# Side-chain recognition between a nanobody and a PucR-like protein

The target was a PucR-like helix-turn-helix protein from *Streptomyces puniciscabiei*.

Target sequence: MTPHLVSLSHPEATVRRDAARAPAPSLGELLQLPRVAAWAEHQFRPLHAPETPSFVLDTLTTWLRLDACIAPTAAALSLSTSAVRKRLSRAESLLQRSLLRPPSAVHDLWLAQRALDFVARNPAPA

Starting nanobody, numbered sequentially: QVQLVESGGGLVQPGGSLRLSCAASRSIRGIFLVGWYRQAPGKERESVASHTLYNGINYADSVKGRFTISRDNAKNTVYLQMNSLKPEDTAVYYCTTLDLETRQRSWGQGTQVTVSS

Predicted starting complex, target first:
């Protein structure tokens, strides 16, 4: 059997060999697609309006980093828990999406933040 | 293009602390990534710390627990608090930004940090 006939004669072996050699994609590799990065930025866009105080985005993103837990977020920002809730409610109004009650935007925003983390760790050269 | 001006470098004894500041020429509110790189003589420039607009924070392993990056959008300023300094931290420190929309990176002029007895 010649090498080119083996390729044609044994498609299962070829597929298994390719699959065995290819590592499973990580979430970071899947999230690095350019359309995913654009989608991720879009999720936060309403919070970038010039009239919006920057602490709204900062509070939201800190909260997402701390597993959407109010008390650790308040500690990290040196705020009361009620102040954090008030800021998150303002984020809800700007996003036109819930954060604190179902149906929540938390999972979309968390994924968006993770996608942007990957972009930050692998910046394009200048 | 954002112009960046670093300050706060200097000579310090081992175990000491410094706080670097980086003033931006315009708002950094919408700037995706701010960060600090350093370059020791004869070495390649290396990432020290980065902070995204979305609170993604990364440190080089050699500085974790000793250095803290922060960003003050209201003052258009990026900080690097450097504690427990070691002679190996001696380098020129550069502030940098990355604009995700334009994919343009801006660099400051650098500030010298020297850790010596």
């Amino acid at each position: 059997m010649t090498p080119h006939l083996v390729s044609l004669s044994h498609p299962e072996a070829t597929v298994r060999r390719d699959a065995a050699r290819a590592p499973a994609p990580s979430l970071g590799e899947l999230l690095q697609l350019p359309r995913v990065a654009a989608w991720a930025e879009h999720q936060f866009r309403p919070l970038h309006a010039p009239e919006t105080p920057s602490f709204v985005l900062d509070t939201l993103t800190t909260w997402l980093r701390l597993d959407a837990c109010i008390a650790p977020t308040a500690a990290a920002l040196s705020l009361s828990t009620s102040a954090v809730r008030k800021r998150l409610s303002r984020a809800e109004s700007l996003l036109q999406r819930s954060l604190l009650r179902p149906p929540s935007a938390v999972h979309d925003l968390w994924l968006a933040q993770r996608a942007l983390d990957f972009v930050a760790r692998n910046p394009a050269p200048a | 293009q954002v112009q960046l001006v670093e300050s706060g470098g200097g000579l310090v004894q081992p175990g000491g602390s410094l706080r670097l500041s980086c003033a931006a020429s315009r708002s950094i509110r919408g700037i995706f990534l701010v960060g600090w790189y350093r370059q020791a003589p004869g070495k390649e420039r290396e990432s020290v710390a980065s902070h995204t607009l979305y609170n993604g924070i990364n440190y080089a392993d050699s500085v974790k627990g000793r250095f803290t990056i922060s960003r003050d959008n209201a003052k258009n300023t990026v900080y690097l608090q450097m504690n427990s300094l070691k002679p190996e931290d001696t380098a020129v420190y550069y502030c940098t930004t990355l604009d995700l929309e334009t994919r343009q990176r801006s660099w400051g002029q650098g500030t010298q940090v020297t850790v010596s007895s």

All structures and changes in binding were predicted by computer, and none was measured experimentally.

## 1. Phe32Leu/Asn55His

In the starting template, Phe32 of CDR1 lay against target Leu116, Val119 and Ala120, while Asn55 of CDR2 hydrogen-bonded to target Asp58, Thr61, Thr62 and Arg65. Mutating both was predicted to weaken binding greatly. No reliable complex emerged, so the smaller hydrophobic surface and the altered hydrogen bonding could not be judged separately.

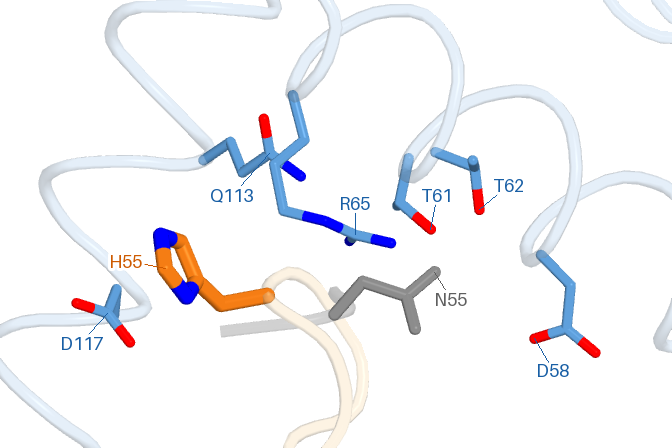
Asn55His, with the old side chain gray, the new one orange and target residues, including Asp58, Thr61 and Thr62, blue. Each close-up shows one of several predicted models, with close polar atoms joined by dashes; some don't hold up in repeat predictions, and the text doesn't count them.

## 2. Tyr54Phe/Asn55His

Binder Tyr54 nestled among target Phe44, His48, Leu57, Thr61 and Leu116 and hydrogen-bonded to His48, beside the polar network of binder Asn55. Predicted binding weakened sharply, and the nanobody could not be placed with confidence. Suspicion fell on His55, shared with trial 1, although it was never tested alone.

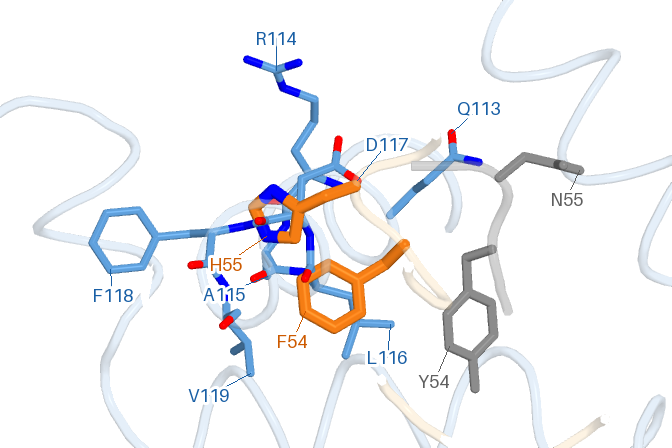
Tyr54Phe/Asn55His superimposed on the template's pose, with target residues Gln113 to Val119.

## 3. Gly56Glu/Glu101Lys

Gly56 in CDR2 grazed target Arg65 and Asp117, and Glu101 in CDR3 had no consistent partner. The pair was predicted to weaken binding. Glu56 formed salt bridges with target Arg65 and Arg121, though near the acidic Asp117. Lys101 approached target Arg45, and binder Leu100 lost its packing on target Glu41 and Val119. Charge repulsion may have outweighed the new bridges.

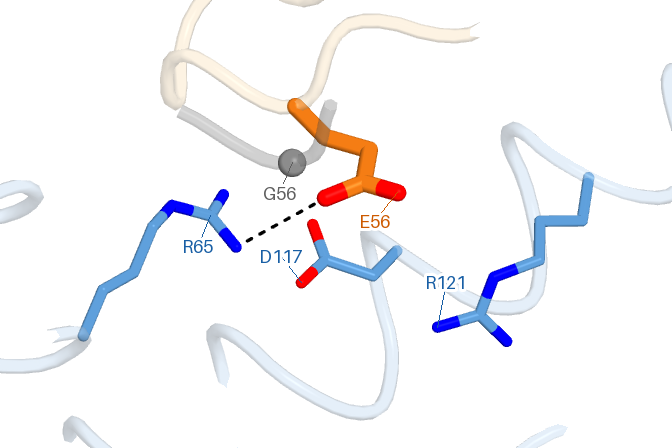
Gly56Glu beside target Arg65, Asp117 and Arg121.

## 4. Thr52Ser/Gly56Glu/Leu98Tyr

Like Gly56, binder Thr52 and Leu98 made only glancing contacts, with target Ala120 and Pro123 respectively. These mutations were predicted to strengthen binding, and the variant became the template. Glu56 again bridged target Arg65 and Arg121, Ser52 and Tyr98 touched only lightly, and binder Leu33 and Arg105 gained packing on the target's C-terminal tail. The bridges plausibly paid off without Lys101, but no mutation was isolated.

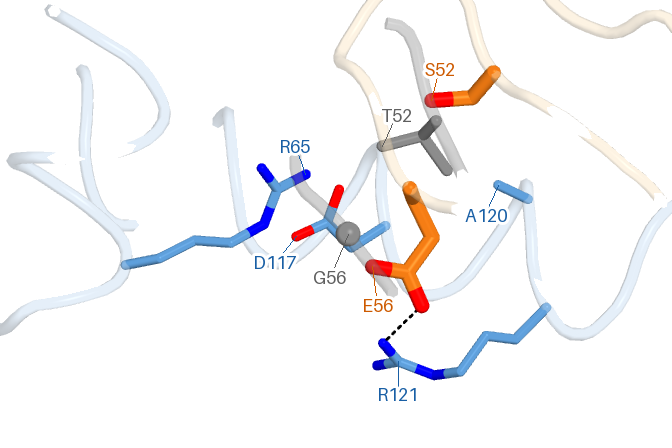
Thr52Ser/Gly56Glu with target Arg65, Asp117, Ala120 and Arg121.

## 5. Gly30Asn/Glu101Ser

Gly30 in CDR1 made no lasting contact, whereas binder Glu101 now formed a salt bridge with target Arg45. Modelled binding strengthened, and both mutations were carried forward. Asn30 packed against target His48 and hydrogen-bonded to its side chain and backbone, while Ser101 merely brushed target Glu41. The added CDR1 contacts may have more than repaid the lost bridge.

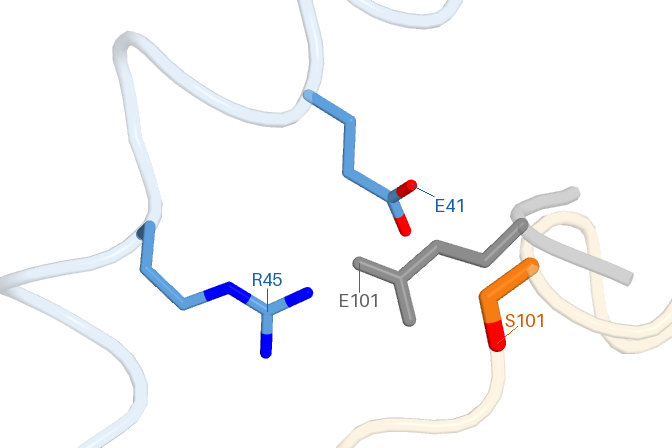
Glu101Ser near target Glu41 and Arg45.

## 6. Leu33His/Arg103Trp

Binder Leu33 rested on target Ala120 and Pro123, and Arg103 in CDR3 just reached target Pro34. The variant was predicted to weaken binding severely. Without a dependable pose the cause remained open, although polar histidine might suit that nonpolar patch poorly.

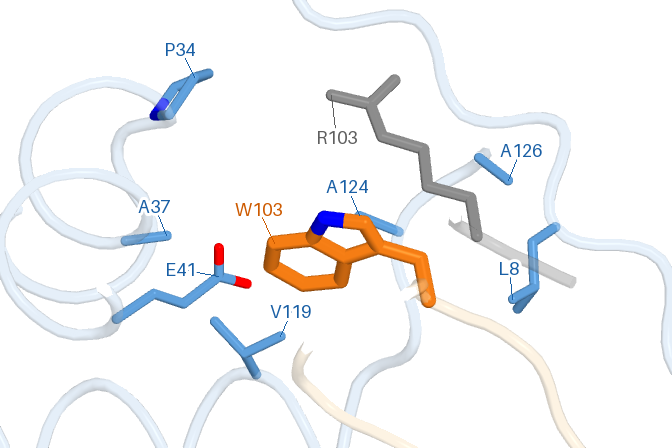
Arg103Trp with target residues including Pro34, Ala37 and Glu41.

## 7. Asn55Thr/Tyr98Val

Binder Asn55 hydrogen-bonded to target Asp58 and Thr61, and binder Tyr98 leaned on target Ala124. A large weakening of binding was predicted. Thr55 packed instead on target Gln113 and Asp117, Val98 met target Pro123, and CDR1 lost some hydrogen bonds. A β-branched residue may have distorted the CDR2 turn, though removing the aromatic ring could also have mattered.

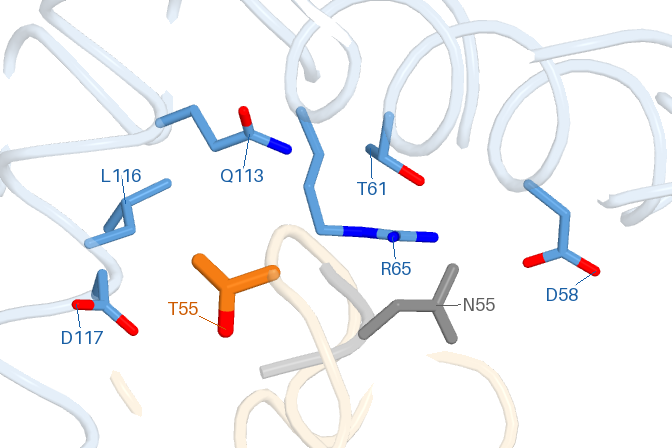
Asn55Thr among target Asp58, Thr61, Gln113 and Asp117.

## 8. Arg29Asp/Phe32Glu

Arg29 in CDR1 hydrogen-bonded to the target backbone at Ala49, Pro50 and Thr52, while binder Phe32 covered the patch around target Val119. Together the acids were predicted to weaken binding greatly, leaving no credible complex. Aspartate cannot donate hydrogen bonds to carbonyls, and burying glutamate is costly, so either could have been responsible.

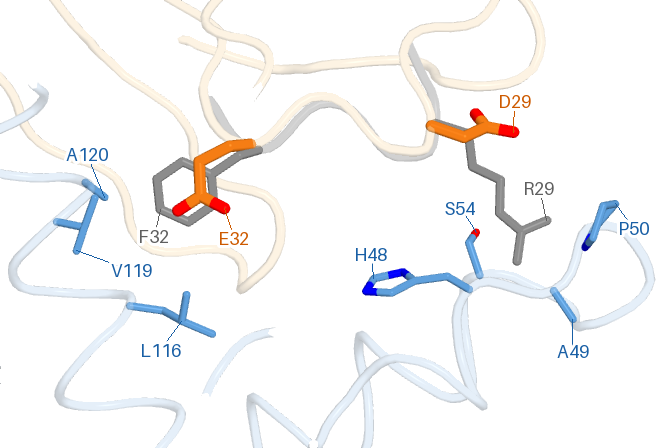
Arg29Asp/Phe32Glu overlaid on the template's pose, near target Ala49, Pro50, Leu116 and Val119.

## 9. Asn55Gly/Arg105Phe

Binder Asn55 still bonded to target Asp58 and Thr61, and Arg105 in CDR3 lay on target Ala126. This combination was predicted to strengthen binding and became the template. Gly55 only skimmed target Arg65, but Phe105 packed against target Pro123 and Pro125. Binder Arg29, Tyr54 and Tyr98 gained hydrogen bonds to target Leu47, Gln113 and Ala124 respectively. Aromatic packing on proline, a more relaxed CDR2 turn, or both could explain the gain.

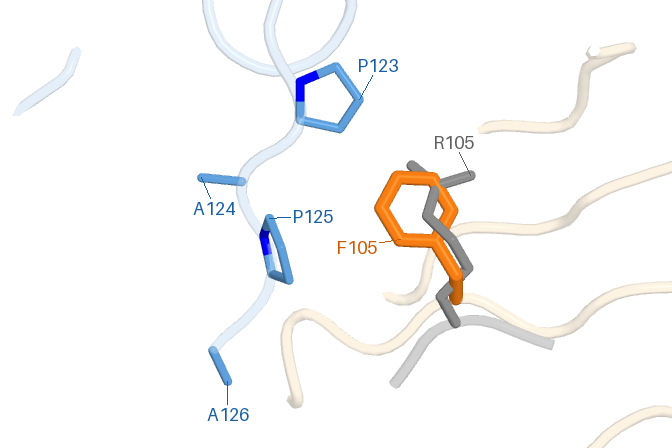
Arg105Phe alongside target Pro123 to Ala126.

## 10. Leu33Thr/Leu100Pro

Binder Leu33 contacted target Ala120 and Pro123, and Leu100 in CDR3 contacted target Glu41 and Val119. Computed binding was far weaker after their replacement, and the arrangement of the complex became uncertain. Both mutations probably sacrificed nonpolar packing, and proline may also have bent CDR3.

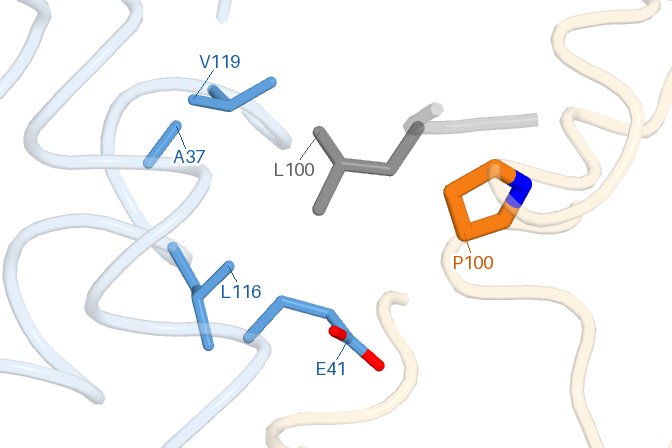
Leu100Pro placed on the template's pose, with target Ala37, Glu41, Leu116 and Val119.

## 11. Ser52Gly/Leu53Phe/Phe105Leu

In CDR2, Ser52 grazed target Ala120 and Leu53 sat against target His48 and Leu57, while Phe105 of CDR3 covered the target's tail prolines. The set was predicted to weaken binding substantially. Phe53 kept leucine's partners, but Gly52 and Leu105 had no stable contact, and binder Asn30 lost its hold on target His48. Crowding there and release of the tail were both plausible causes.

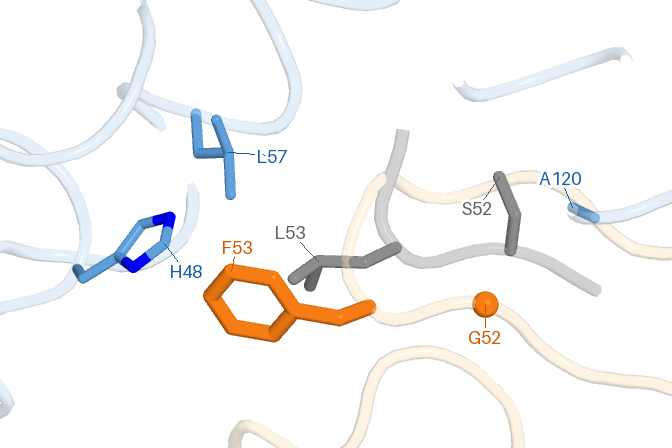
Ser52Gly/Leu53Phe with target His48, Leu57 and Ala120.

## 12. Asn30Gly/Gly55Asn

Binder Asn30 engaged target His48, and binder Gly55 lightly touched target Arg65. Restoring the starting residues was predicted to weaken binding. Gly30 lost the contact, and although Asn55 regained a hydrogen bond to target Asp58, binder Arg29, Leu53 and Tyr54 all lost interactions. At least one of Asn30 and Gly55 therefore appeared to be useful.

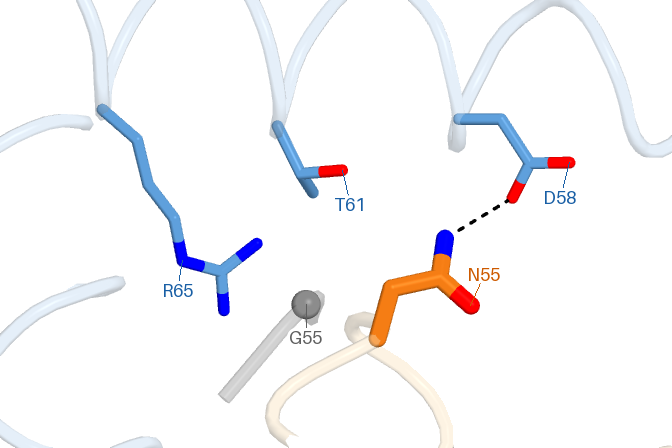
Gly55Asn beside target Asp58, Thr61 and Arg65.

## 13. Asn30Ser/Glu56His

Binder Asn30 held target His48, while binder Glu56 paired with target Arg65 and Arg121. Predicted binding weakened greatly. Ser30 made no persistent contact, and His56 packed on target Asp117 and Arg121 without salt bridges. Serine was probably too short, and histidine lacked the complementary charge.

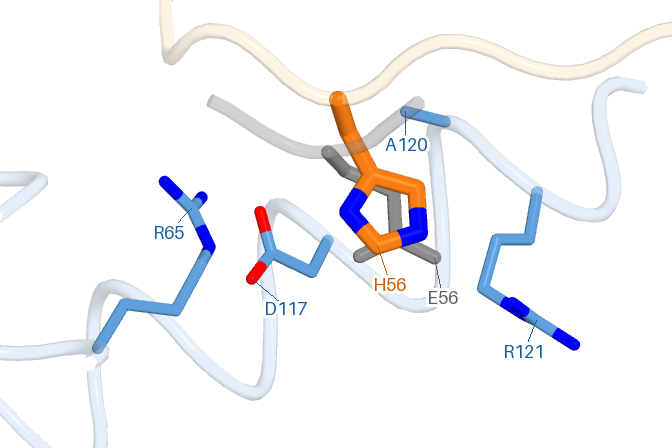
Glu56His among target Arg65, Asp117, Ala120 and Arg121.

## 14. Leu33Phe/Tyr54Glu

Binder Leu33 lay on target Ala120 and Pro123, and binder Tyr54 filled the pocket around target Phe44. The mutations were predicted to weaken binding severely, with no trustworthy pose. A carboxylate in a largely hydrophobic pocket was a likely liability, though the bulkier Phe33 could have contributed.

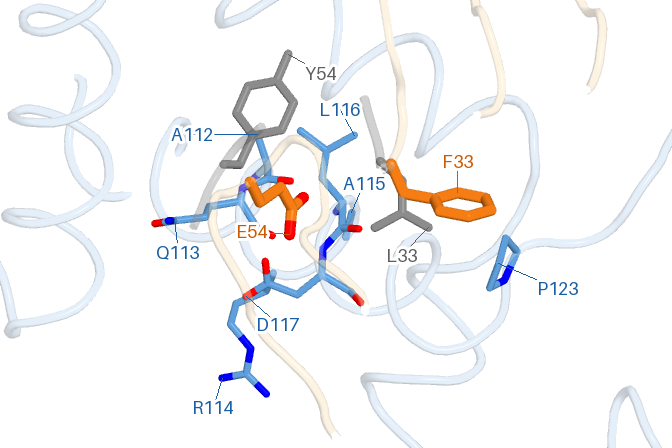
Leu33Phe/Tyr54Glu superimposed on the template's pose, with target Ala112 to Asp117 and Pro123.

## 15. Tyr54Phe/Asn58Gln

The hydroxyl of binder Tyr54 bonded to target His48, and binder Asn58 scarcely reached target Ala120 and Arg121. Binding was predicted to weaken. Phe54 retained the ring packing and backbone hydrogen bonds but not the bond to His48, while Gln58 packed on target Arg121. This suggested a role for the hydroxyl, without excluding a cost from Gln58.

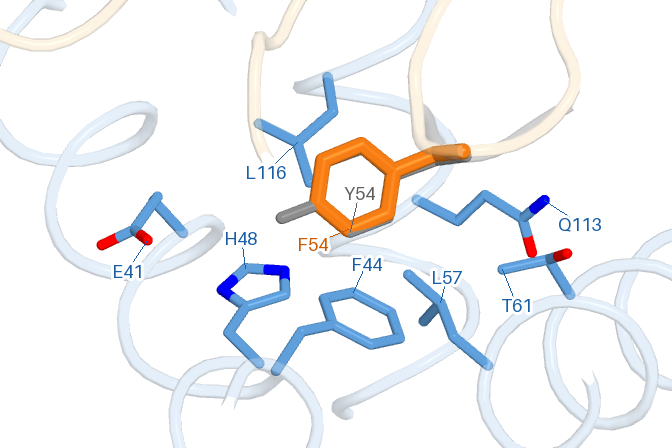
Tyr54Phe surrounded by target Phe44, His48, Leu57, Thr61 and Leu116.

## 16. Arg29Lys/Tyr54Trp

Binder Arg29 bonded to the target backbone at Leu47, Ala49, Pro50 and Thr52, and binder Tyr54 occupied its pocket. Modelled binding was much weaker with these mutations. Lys29 only brushed target Ala49 and Pro50, while Trp54 packed on target Phe44, His48 and Leu116 but lost Leu57 and Thr61. Lysine apparently could not reproduce arginine's spread of donors, and the indole may have fitted poorly.

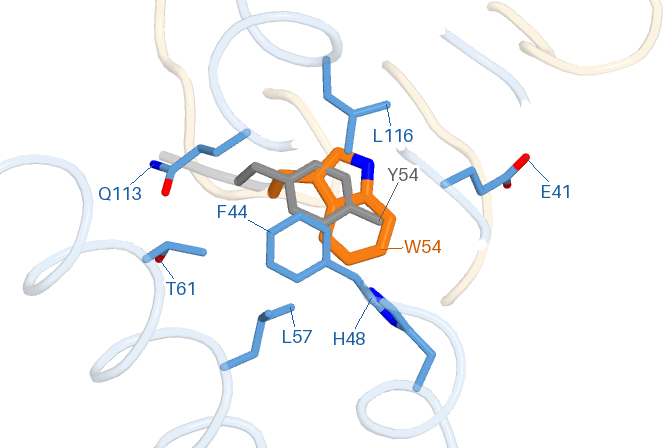
Tyr54Trp with target Phe44, His48, Leu57, Thr61 and Leu116.

## The final design and the target's preferences

The template from trial 9 was the best design, predicted to bind far more strongly than the start. It carried Gly30Asn/Thr52Ser/Asn55Gly/Gly56Glu/Leu98Tyr/Glu101Ser/Arg105Phe.

Final sequence: QVQLVESGGGLVQPGGSLRLSCAASRSIRNIFLVGWYRQAPGKERESVASHSLYGEINYADSVKGRFTISRDNAKNTVYLQMNSLKPEDTAVYYCTTYDLSTRQFSWGQGTQVTVSS

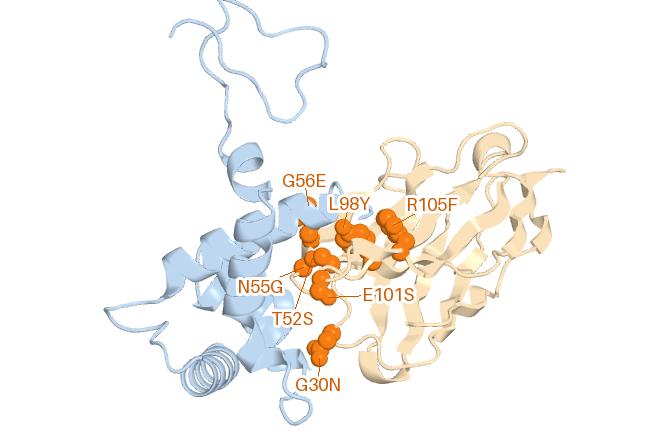
The final complex, with the target pale blue, the binder pale orange and side chains that differ from the start as orange spheres.

The predictions favored a hydrophobic centre, with binder Tyr54 in the pocket by target Phe44, Leu53 beside it, and binder Phe32, Leu33 and Leu100 on the surface around target Val119 and Ala120. Around this, they favored arginine at binder position 29 for the target's backbone, asparagine at 30 for target His48, glycine at 55, glutamate at 56 for target Arg65 and Arg121, and aromatic rings at 98 and 105 for the target's tail.

They disfavored variants with polar or charged residues in that centre, larger rings at binder positions 53 or 54, histidine or threonine at 55, lysine at 101, or a replacement for Arg29. Because every trial combined mutations, each single-position preference remained an inference.